Fitting an antibody to a glutathione S-transferase domain

Our starting design is an antibody Fv, a heavy and a light variable domain, sitting across a helix and a neighbouring strand of its target, a glutathione S-transferase N-terminal domain-containing protein from Neisseriaceae.

Here is the target: MKDFTLYTVPQSRGGMVLWMLEECGADYDTVVLSYDSVKSLDYLAVNPMGKVPALKHRGQVLTESAAIVTYLAEQFPEKNLIPAVGSEERGQYYR

And here is the starting design: VH: QVQLQQPGAELVKPGASVKLSCKASGYTFTDSGMHWVKQRPGRGLEWIGRIFTRSGVTAYNEKFKSKATLTVDKPSSTAYMALSSLTSADSAVYYCARSAFWDVDAMDYWGQGTTLTVSS VL: QAVVTQESALTTSPGETVTLTCRSSTGAVTNSNNANWVQEKPDHLFTGLIGGTSYRIPGVPARFSGSLIGDKAALTITGGQTEDEAIYFCALKYSKVWVFGGGTKLTVL

In silico complex, binder last:
Amino acid sequence: MKDFTLYTVPQSRGGMVLWMLEECGADYDTVVLSYDSVKSLDYLAVNPMGKVPALKHRGQVLTESAAIVTYLAEQFPEKNLIPAVGSEERGQYYR
Amino acid sequence: QVQLQQPGAELVKPGASVKLSCKASGYTFTDSGMHWVKQRPGRGLEWIGRIFTRSGVTAYNEKFKSKATLTVDKPSSTAYMALSSLTSADSAVYYCARSAFWDVDAMDYWGQGTTLTVSS
Amino acid sequence: QAVVTQESALTTSPGETVTLTCRSSTGAVTNSNNANWVQEKPDHLFTGLIGGTSYRIPGVPARFSGSLIGDKAALTITGGQTEDEAIYFCALKYSKVWVFGGGTKLTVL
């Protein structure tokens, strides 16, 4: 099992998350869904809201692309992708 | 009108290095990745690596890690692949192929390829 | 390293439906392998057809579709045409690395 699993569809904000996962050097899998698949019982078991993108990490499922990007930056502070959370320079990535 | 423009041919001697170019037009260069692919007759296609054009982050096929170096020049919207210590095994056609993040990393547009001949 | 296997050659006729397959040596092909299908026509003309298993790239004719069938990725050409005579490659993603299949030569008679 990879550390992260991204659930997304083409032509969506999930592309931003995919890009962020690569920038972080994260160990991840991508599950590419269709509009019909996001309504399936199988996917709703992963994300009851039936929306993409969704990021699974350590048994938790995160939603909303901006929140997911912020979360990933916090998981890889050594990558310096966003000023570290709690840094006095720009500790809050504007959201 | 996405276009990936590659020189048609390069002739080089064994032991030398070469830098192959891929000039992109018709889209936002920095919102994508660029793949490089080797084709030899009877050997099919070999994926060499990919570079994300905004960050410069790369991934390589292990077979090519000591052979190929991928870079980009953002102002000219040009991707480059440097090949070192050339041998006759490096004679092939080399393609660049775009991958758009919004299409979940699909290799949609390809250059016409550069034919590299390594001749003693 | 993973090996990706395709039929070496297939023959079809205009109007017929043909399915090309793409098998992984590591196990069943899933949506995580982000299967891509690429068409090669004479003089090194490569065109992407399908990404993400089933996503038809814009501008690609609707007769091309991608799917998973059993343990394989599949490219189906519904109502094939003479201009579909080409070599078709699949590519599978393993984490951040891509592996191409050997290609299928499709003949349309």

Nothing here is measured; every structure and every effect on binding is a prediction. Numbering runs sequentially along each chain. Antibody residues are always called heavy or light, and all others belong to the target.

On the helix, heavy Arg50 forms a salt bridge with Glu22, and heavy Phe52 rests against the same residue. Heavy Arg54 lies on Trp19, while heavy Phe101 covers Leu18 and Trp19. Heavy Trp102, heavy Asp103 and light Tyr55 hydrogen-bond to Gln11 in a loop. Heavy Val104 touches Thr8, Pro10 and Val32, and light Lys96 leans on Tyr28 in the strand.

We begin with heavy D105N, in CDR-H3. Predicted affinity for the target worsens. The aspartate only grazes Leu18, and with asparagine the antibody has no reliable placement. So slight a contact does not explain the loss, and we keep the starting design.

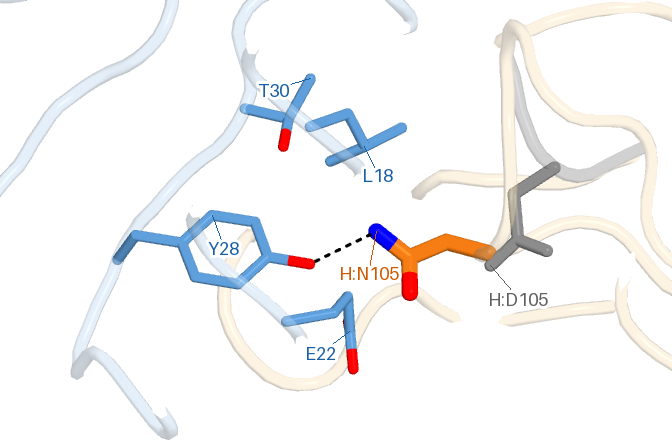
Heavy D105N near target Leu18, Glu22, Tyr28 and Thr30, with the old side chain gray, the new one orange and the target's residues blue. Only one of the repeated predictions is pictured each time, with dashes for its possible hydrogen bonds; the discussion ignores those that don't recur across predictions.

Heavy D105N together with light N34H, in CDR-L1: a better binder, by prediction. The antibody shifts its pose. Heavy Asn105 now hydrogen-bonds to Tyr28, and light His34 lies against Thr30, where the asparagine had no lasting contact. Heavy Phe52 gains Trp19 and Glu23, and heavy Val104 gains Leu18, while heavy Arg54 and heavy Phe101 give up their packing on that helix. Since D105N alone does worse, the histidine makes the difference here, perhaps by giving the light chain a foothold on the strand. This design becomes the current lead, with both changes carried forward.

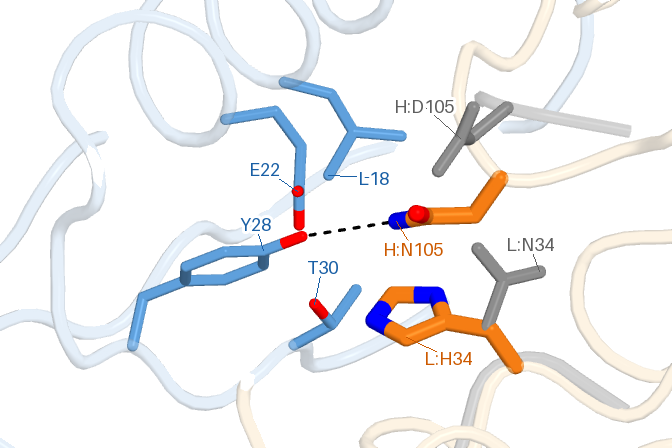
Heavy D105N and light N34H near target Leu18, Glu22, Tyr28 and Thr30, with the old binder laid onto the new pose.

With heavy W102F and light N31V, predicted binding weakens sharply. In the current lead, heavy Trp102 in CDR-H3 rests on Tyr93, and light Asn31 in CDR-L1 on Val32. Both replacements lack hydrogen-bonding groups, but with no trustworthy pose we cannot say which does the damage.

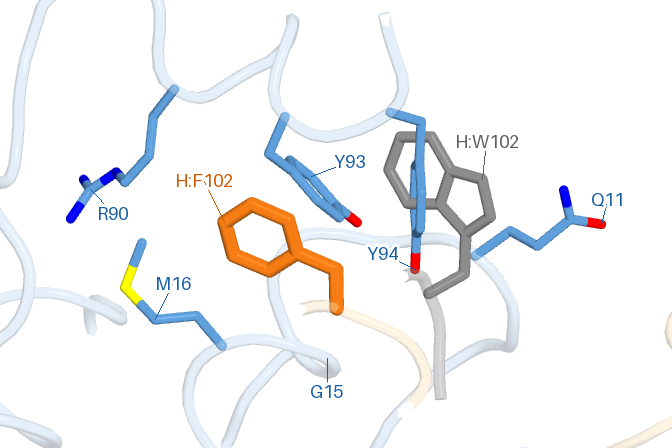
Heavy W102F near target Gln11, Tyr93 and Tyr94.

Now we pair heavy W102Y with light S32V. Predicted affinity worsens. The tyrosine keeps the contact with Tyr93. In CDR-L1, however, light Ser32 had hydrogen-bonded to Asp29 and the backbone of Thr30, and valine merely touches Asp29. Light His34 also loses Thr30. The missing hydroxyl is a plausible cause, though the pair does not isolate it.

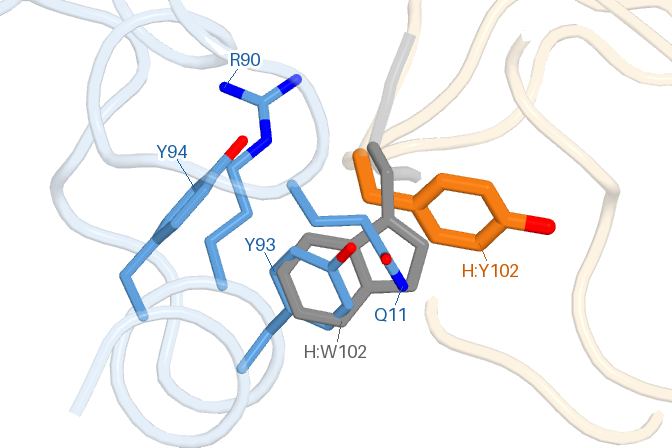
Heavy W102Y near target Gln11, Arg90, Tyr93 and Tyr94.

Heavy D31N, in CDR-H1: a predicted worse binder. The aspartate sits close to Glu88, so you might expect neutralizing it to help. Yet the asparagine only brushes Trp19 and Tyr93, while heavy Phe101 picks up Met16 and Trp19. These contacts offer no clear reason for the decline.

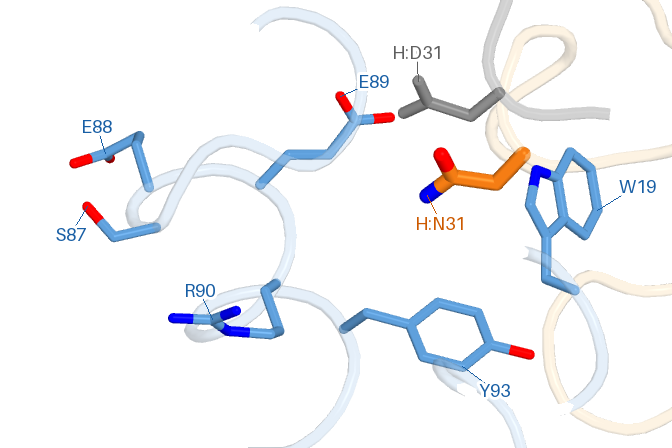
Heavy D31N near target Trp19, Glu88 and Tyr93.

With light N31L and light Y55M, modelled binding weakens greatly. Light Asn31 had rested on Val32, and light Tyr55, in CDR-L2, on Gln11. The design now has no dependable pose. Both changes remove polar groups, and either could be responsible.

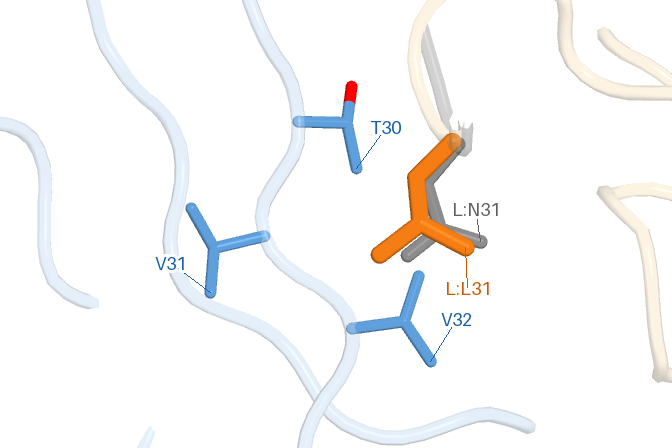
Light N31L near target Thr30, Val31 and Val32, with the variant laid onto the earlier design's pose.

Next come heavy R54K, in CDR-H2, and heavy N105I. Computed affinity worsens. The arginine had no stable contact, and the lysine just reaches Pro83. Isoleucine trades the hydrogen bond with Tyr28 for packing against Leu18 and Glu22. Elsewhere, heavy Phe101 gains Trp19, heavy Trp102 gains Arg90, and light Tyr55 bonds to Gln11. The lost bond may outweigh all that, although the lysine could share the blame.

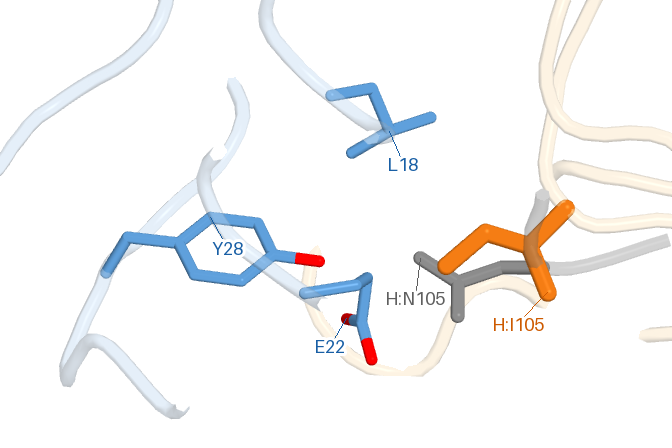
Heavy N105I near target Leu18, Glu22 and Tyr28.

Light K93R, in CDR-L3: a far worse binder, as modelled. The lysine forms a salt bridge with Glu22, and with arginine no convincing pose emerges. The charge is the same, so I infer that the broader guanidinium group fits poorly where lysine's compact amine sits.

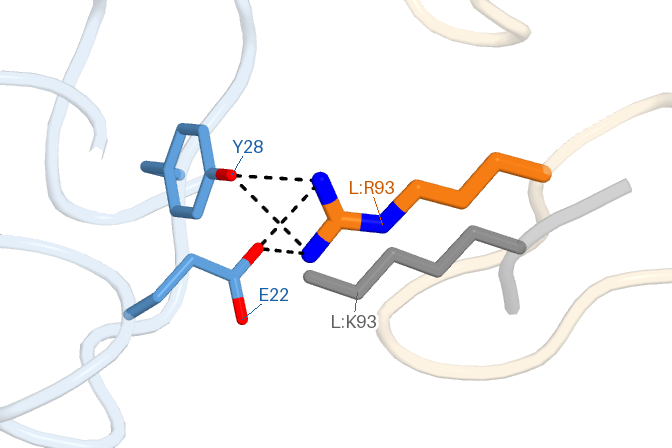
Light K93R near target Glu22 and Tyr28.

With heavy F52R, in CDR-H2, predicted binding holds about steady. Phenylalanine lies across Trp19, Glu22 and Glu23. Arginine lets go of Trp19, stays against the glutamates and forms a salt bridge with Glu23. Hydrogen bonds appear from heavy Asp31 to Trp19 and from heavy Ser55 to Glu23, while light Lys96 slips off Gly25. Charge pairing seems to offset the lost packing, and the current lead stays.

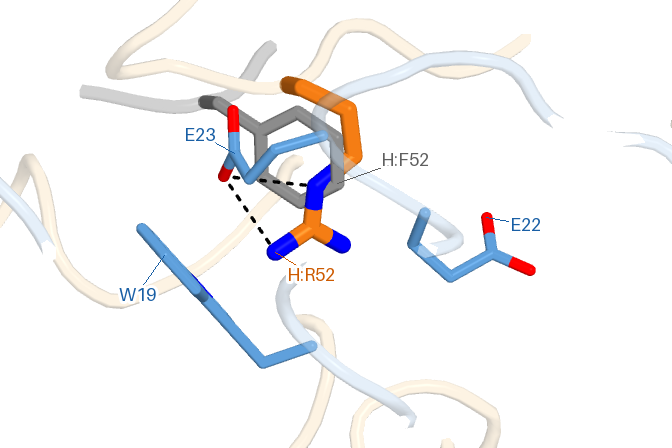
Heavy F52R near target Trp19, Glu22 and Glu23.

We turn to heavy S55Y, in CDR-H2, with light S32G. Predicted affinity worsens dramatically. Heavy Ser55 had hydrogen-bonded to Glu23, and light Ser32 to Asp29 and Thr30; now the pose is uncertain. Tyrosine may be too bulky, and glycine has no hydroxyl to offer, but we cannot separate the effects.

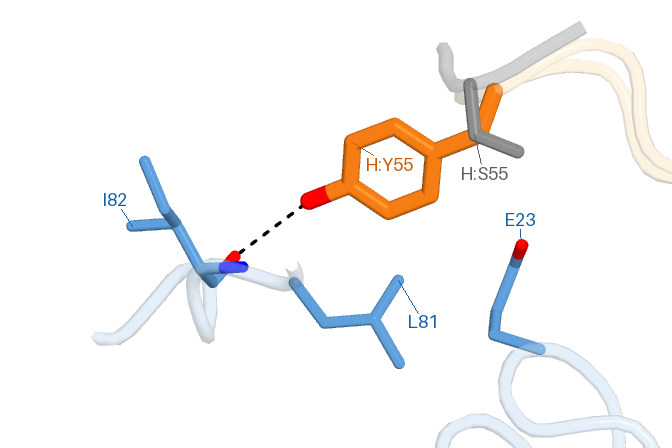
Heavy S55Y near target Glu23, Leu81 and Ile82.

Light N31T: a predicted better binder. Threonine keeps the packing on Val32 and adds a hydrogen bond to the backbone of Thr30. Light His34 now bonds to Thr30 as well, light Lys93 bonds to Tyr28, and heavy Phe101 meets Tyr93. Threonine probably suits this strand because it offers both a methyl group and a hydroxyl. Valine and leucine lack that hydroxyl, though each came with another change. We carry this forward as the current lead.

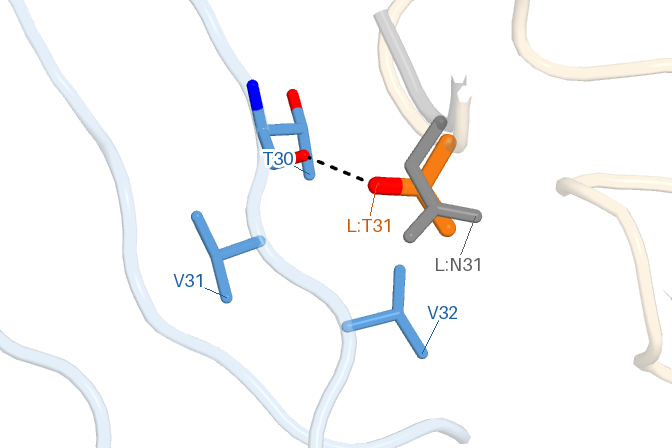
Light N31T near target Thr30, Val31 and Val32.

With heavy S55G, modelled binding weakens. Glycine still bonds to Glu23, but through its backbone, and heavy Arg54 replaces heavy Phe52 against Trp19. Serine's small hydroxyl may hold this loop in a better position.

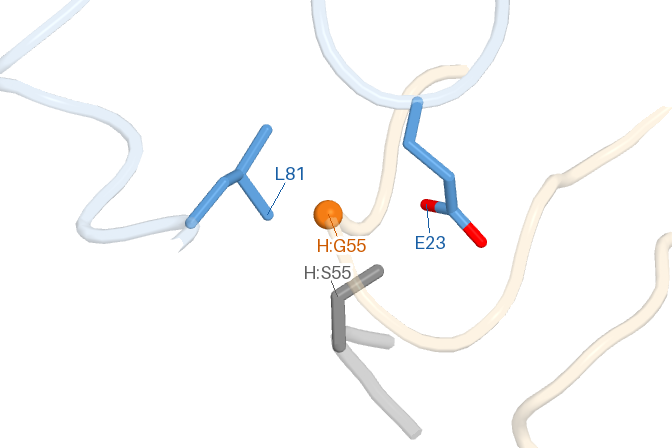
Heavy S55G near target Glu23 and Leu81.

Now take heavy G26K, in CDR-H1, with heavy F101Y, in CDR-H3. Expected affinity worsens. The glycine skims Glu89, and the lysine finds no lasting partner. Phenylalanine had packed against Glu89 and Tyr93, with a backbone bond to Tyr94; tyrosine lies on Met16 and Trp19 instead. Leaving the Tyr93 helix may be costly, but neither change is tested alone.

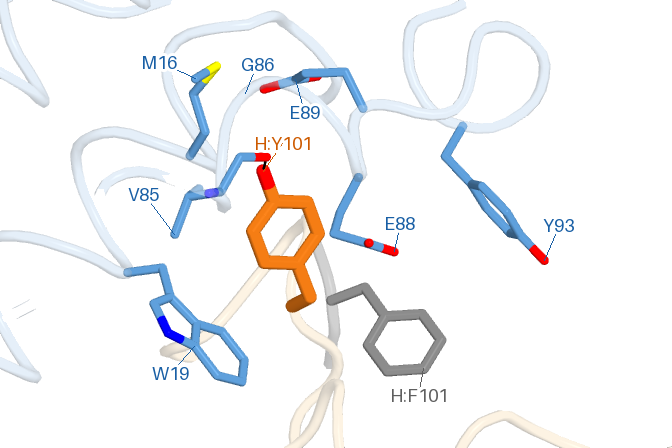
Heavy F101Y near target Met16, Trp19, Glu89 and Tyr93.

Heavy T53S, in CDR-H2, with heavy W102S: a better binder, by prediction. Neither threonine nor serine at heavy position 53 holds a contact. Heavy Trp102 had touched Gln11, Tyr93 and Tyr94, and serine keeps only Tyr93. Meanwhile, the backbones of heavy Ala100 and heavy Phe101 gain hydrogen bonds to Trp19. Shedding the large ring may let CDR-H3 settle closer, which the earlier aromatic replacements might not allow, though T53S could contribute too. Both changes enter the current lead.

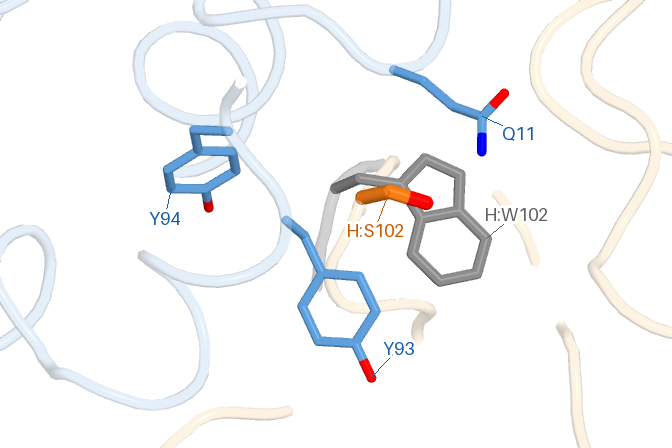
Heavy W102S near target Gln11, Tyr93 and Tyr94.

With heavy Y27N, in CDR-H1, predicted binding weakens sharply. The tyrosine hardly reaches Glu89, and the asparagine makes no stable contact. But look at the neighbours: heavy Thr28 loses its packing on Glu89, and heavy Asp31 loses its bonds to Ser87 and Arg90. The ring probably supports the loop that presents them.

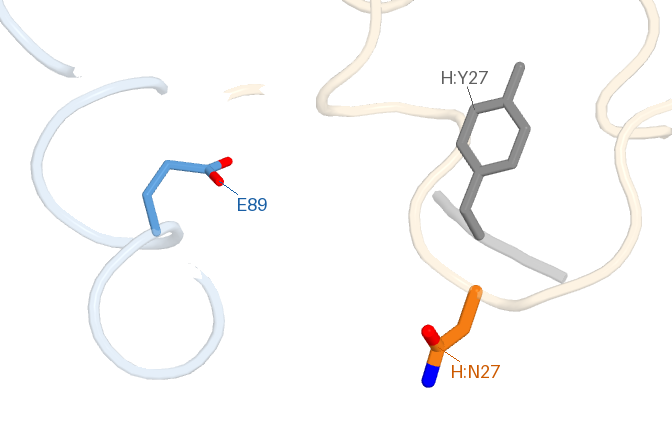
Heavy Y27N near target Glu89.

Consider heavy G33L, in CDR-H1, with heavy V104Y, in CDR-H3. Computed affinity worsens greatly. The glycine just brushes Trp19, and the valine nestles against Leu18, Trp19 and Glu22. With both enlarged, no credible pose remains. Crowding against the helix is a reasonable guess, from either side chain.

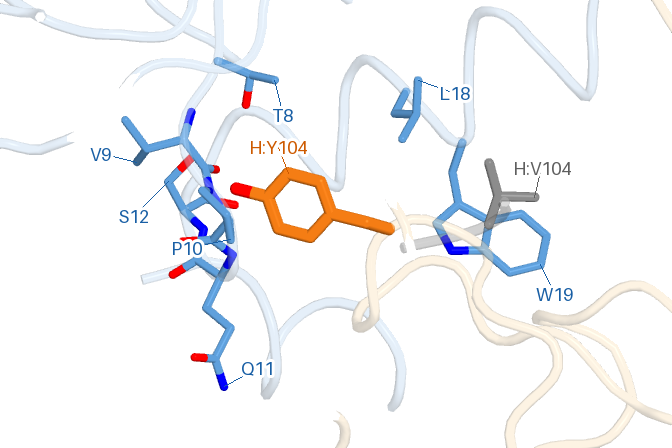
Heavy V104Y near target Pro10, Gln11, Leu18 and Trp19, with the variant laid onto the earlier design's pose.

Heavy D31N with light S32G: a far worse binder, as predicted by the model. In the current lead, heavy Asp31 bonds to Ser87 and, through its backbone, to Arg90, despite the like charge of nearby Glu89. Light Ser32 bonds to Asp29 and Thr30. The new design has no secure pose. Each change has appeared in a predicted weaker design before, so both may contribute.

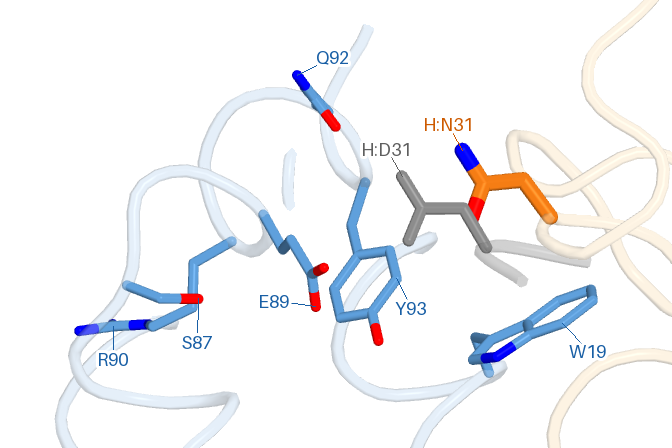
Heavy D31N near target Ser87, Glu89 and Arg90.

The best design overall therefore carries heavy T53S, W102S and D105N, with light N31T and N34H. It is predicted to bind far better than the starting design, although its modelled interface is only moderately certain.

Here is its sequence: VH: QVQLQQPGAELVKPGASVKLSCKASGYTFTDSGMHWVKQRPGRGLEWIGRIFSRSGVTAYNEKFKSKATLTVDKPSSTAYMALSSLTSADSAVYYCARSAFSDVNAMDYWGQGTTLTVSS VL: QAVVTQESALTTSPGETVTLTCRSSTGAVTTSNHANWVQEKPDHLFTGLIGGTSYRIPGVPARFSGSLIGDKAALTITGGQTEDEAIYFCALKYSKVWVFGGGTKLTVL

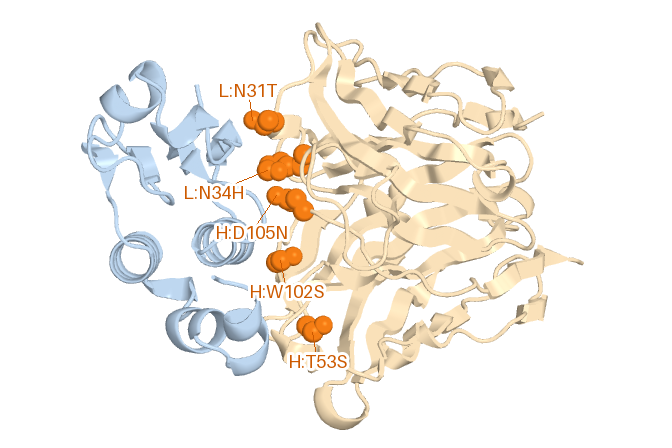
The final complex, with the target pale blue, the binder pale orange and the side chains that differ from the start as orange spheres.

So what does this target want? On the helix carrying Trp19, the predictions favor positive charge facing Glu22, from heavy Arg50 and light Lys93, and a small hydroxyl facing Glu23, from heavy Ser55. They favor compact heavy Val104 against Leu18 and Trp19, with the CDR-H3 backbone close enough to bond to Trp19. Heavy position 52 accepts phenylalanine or arginine.

Along the strand from Tyr28 to Val32, they favor hydrogen-bonding side chains: light Thr31, Ser32 and His34, with heavy Asn105 in the company of that histidine. Between Ser87 and Tyr93, they favor heavy Asp31, the ring of heavy Phe101 and a small heavy Ser102, with heavy Tyr27 apparently supporting CDR-H1.

They argue against arginine at light position 93, and against neutralizing heavy Asp31 merely because a glutamate is nearby. More tentatively, since those changes came in pairs, they warn against stripping polar groups from CDR-L1 or adding bulk at heavy positions 33, 55 and 104.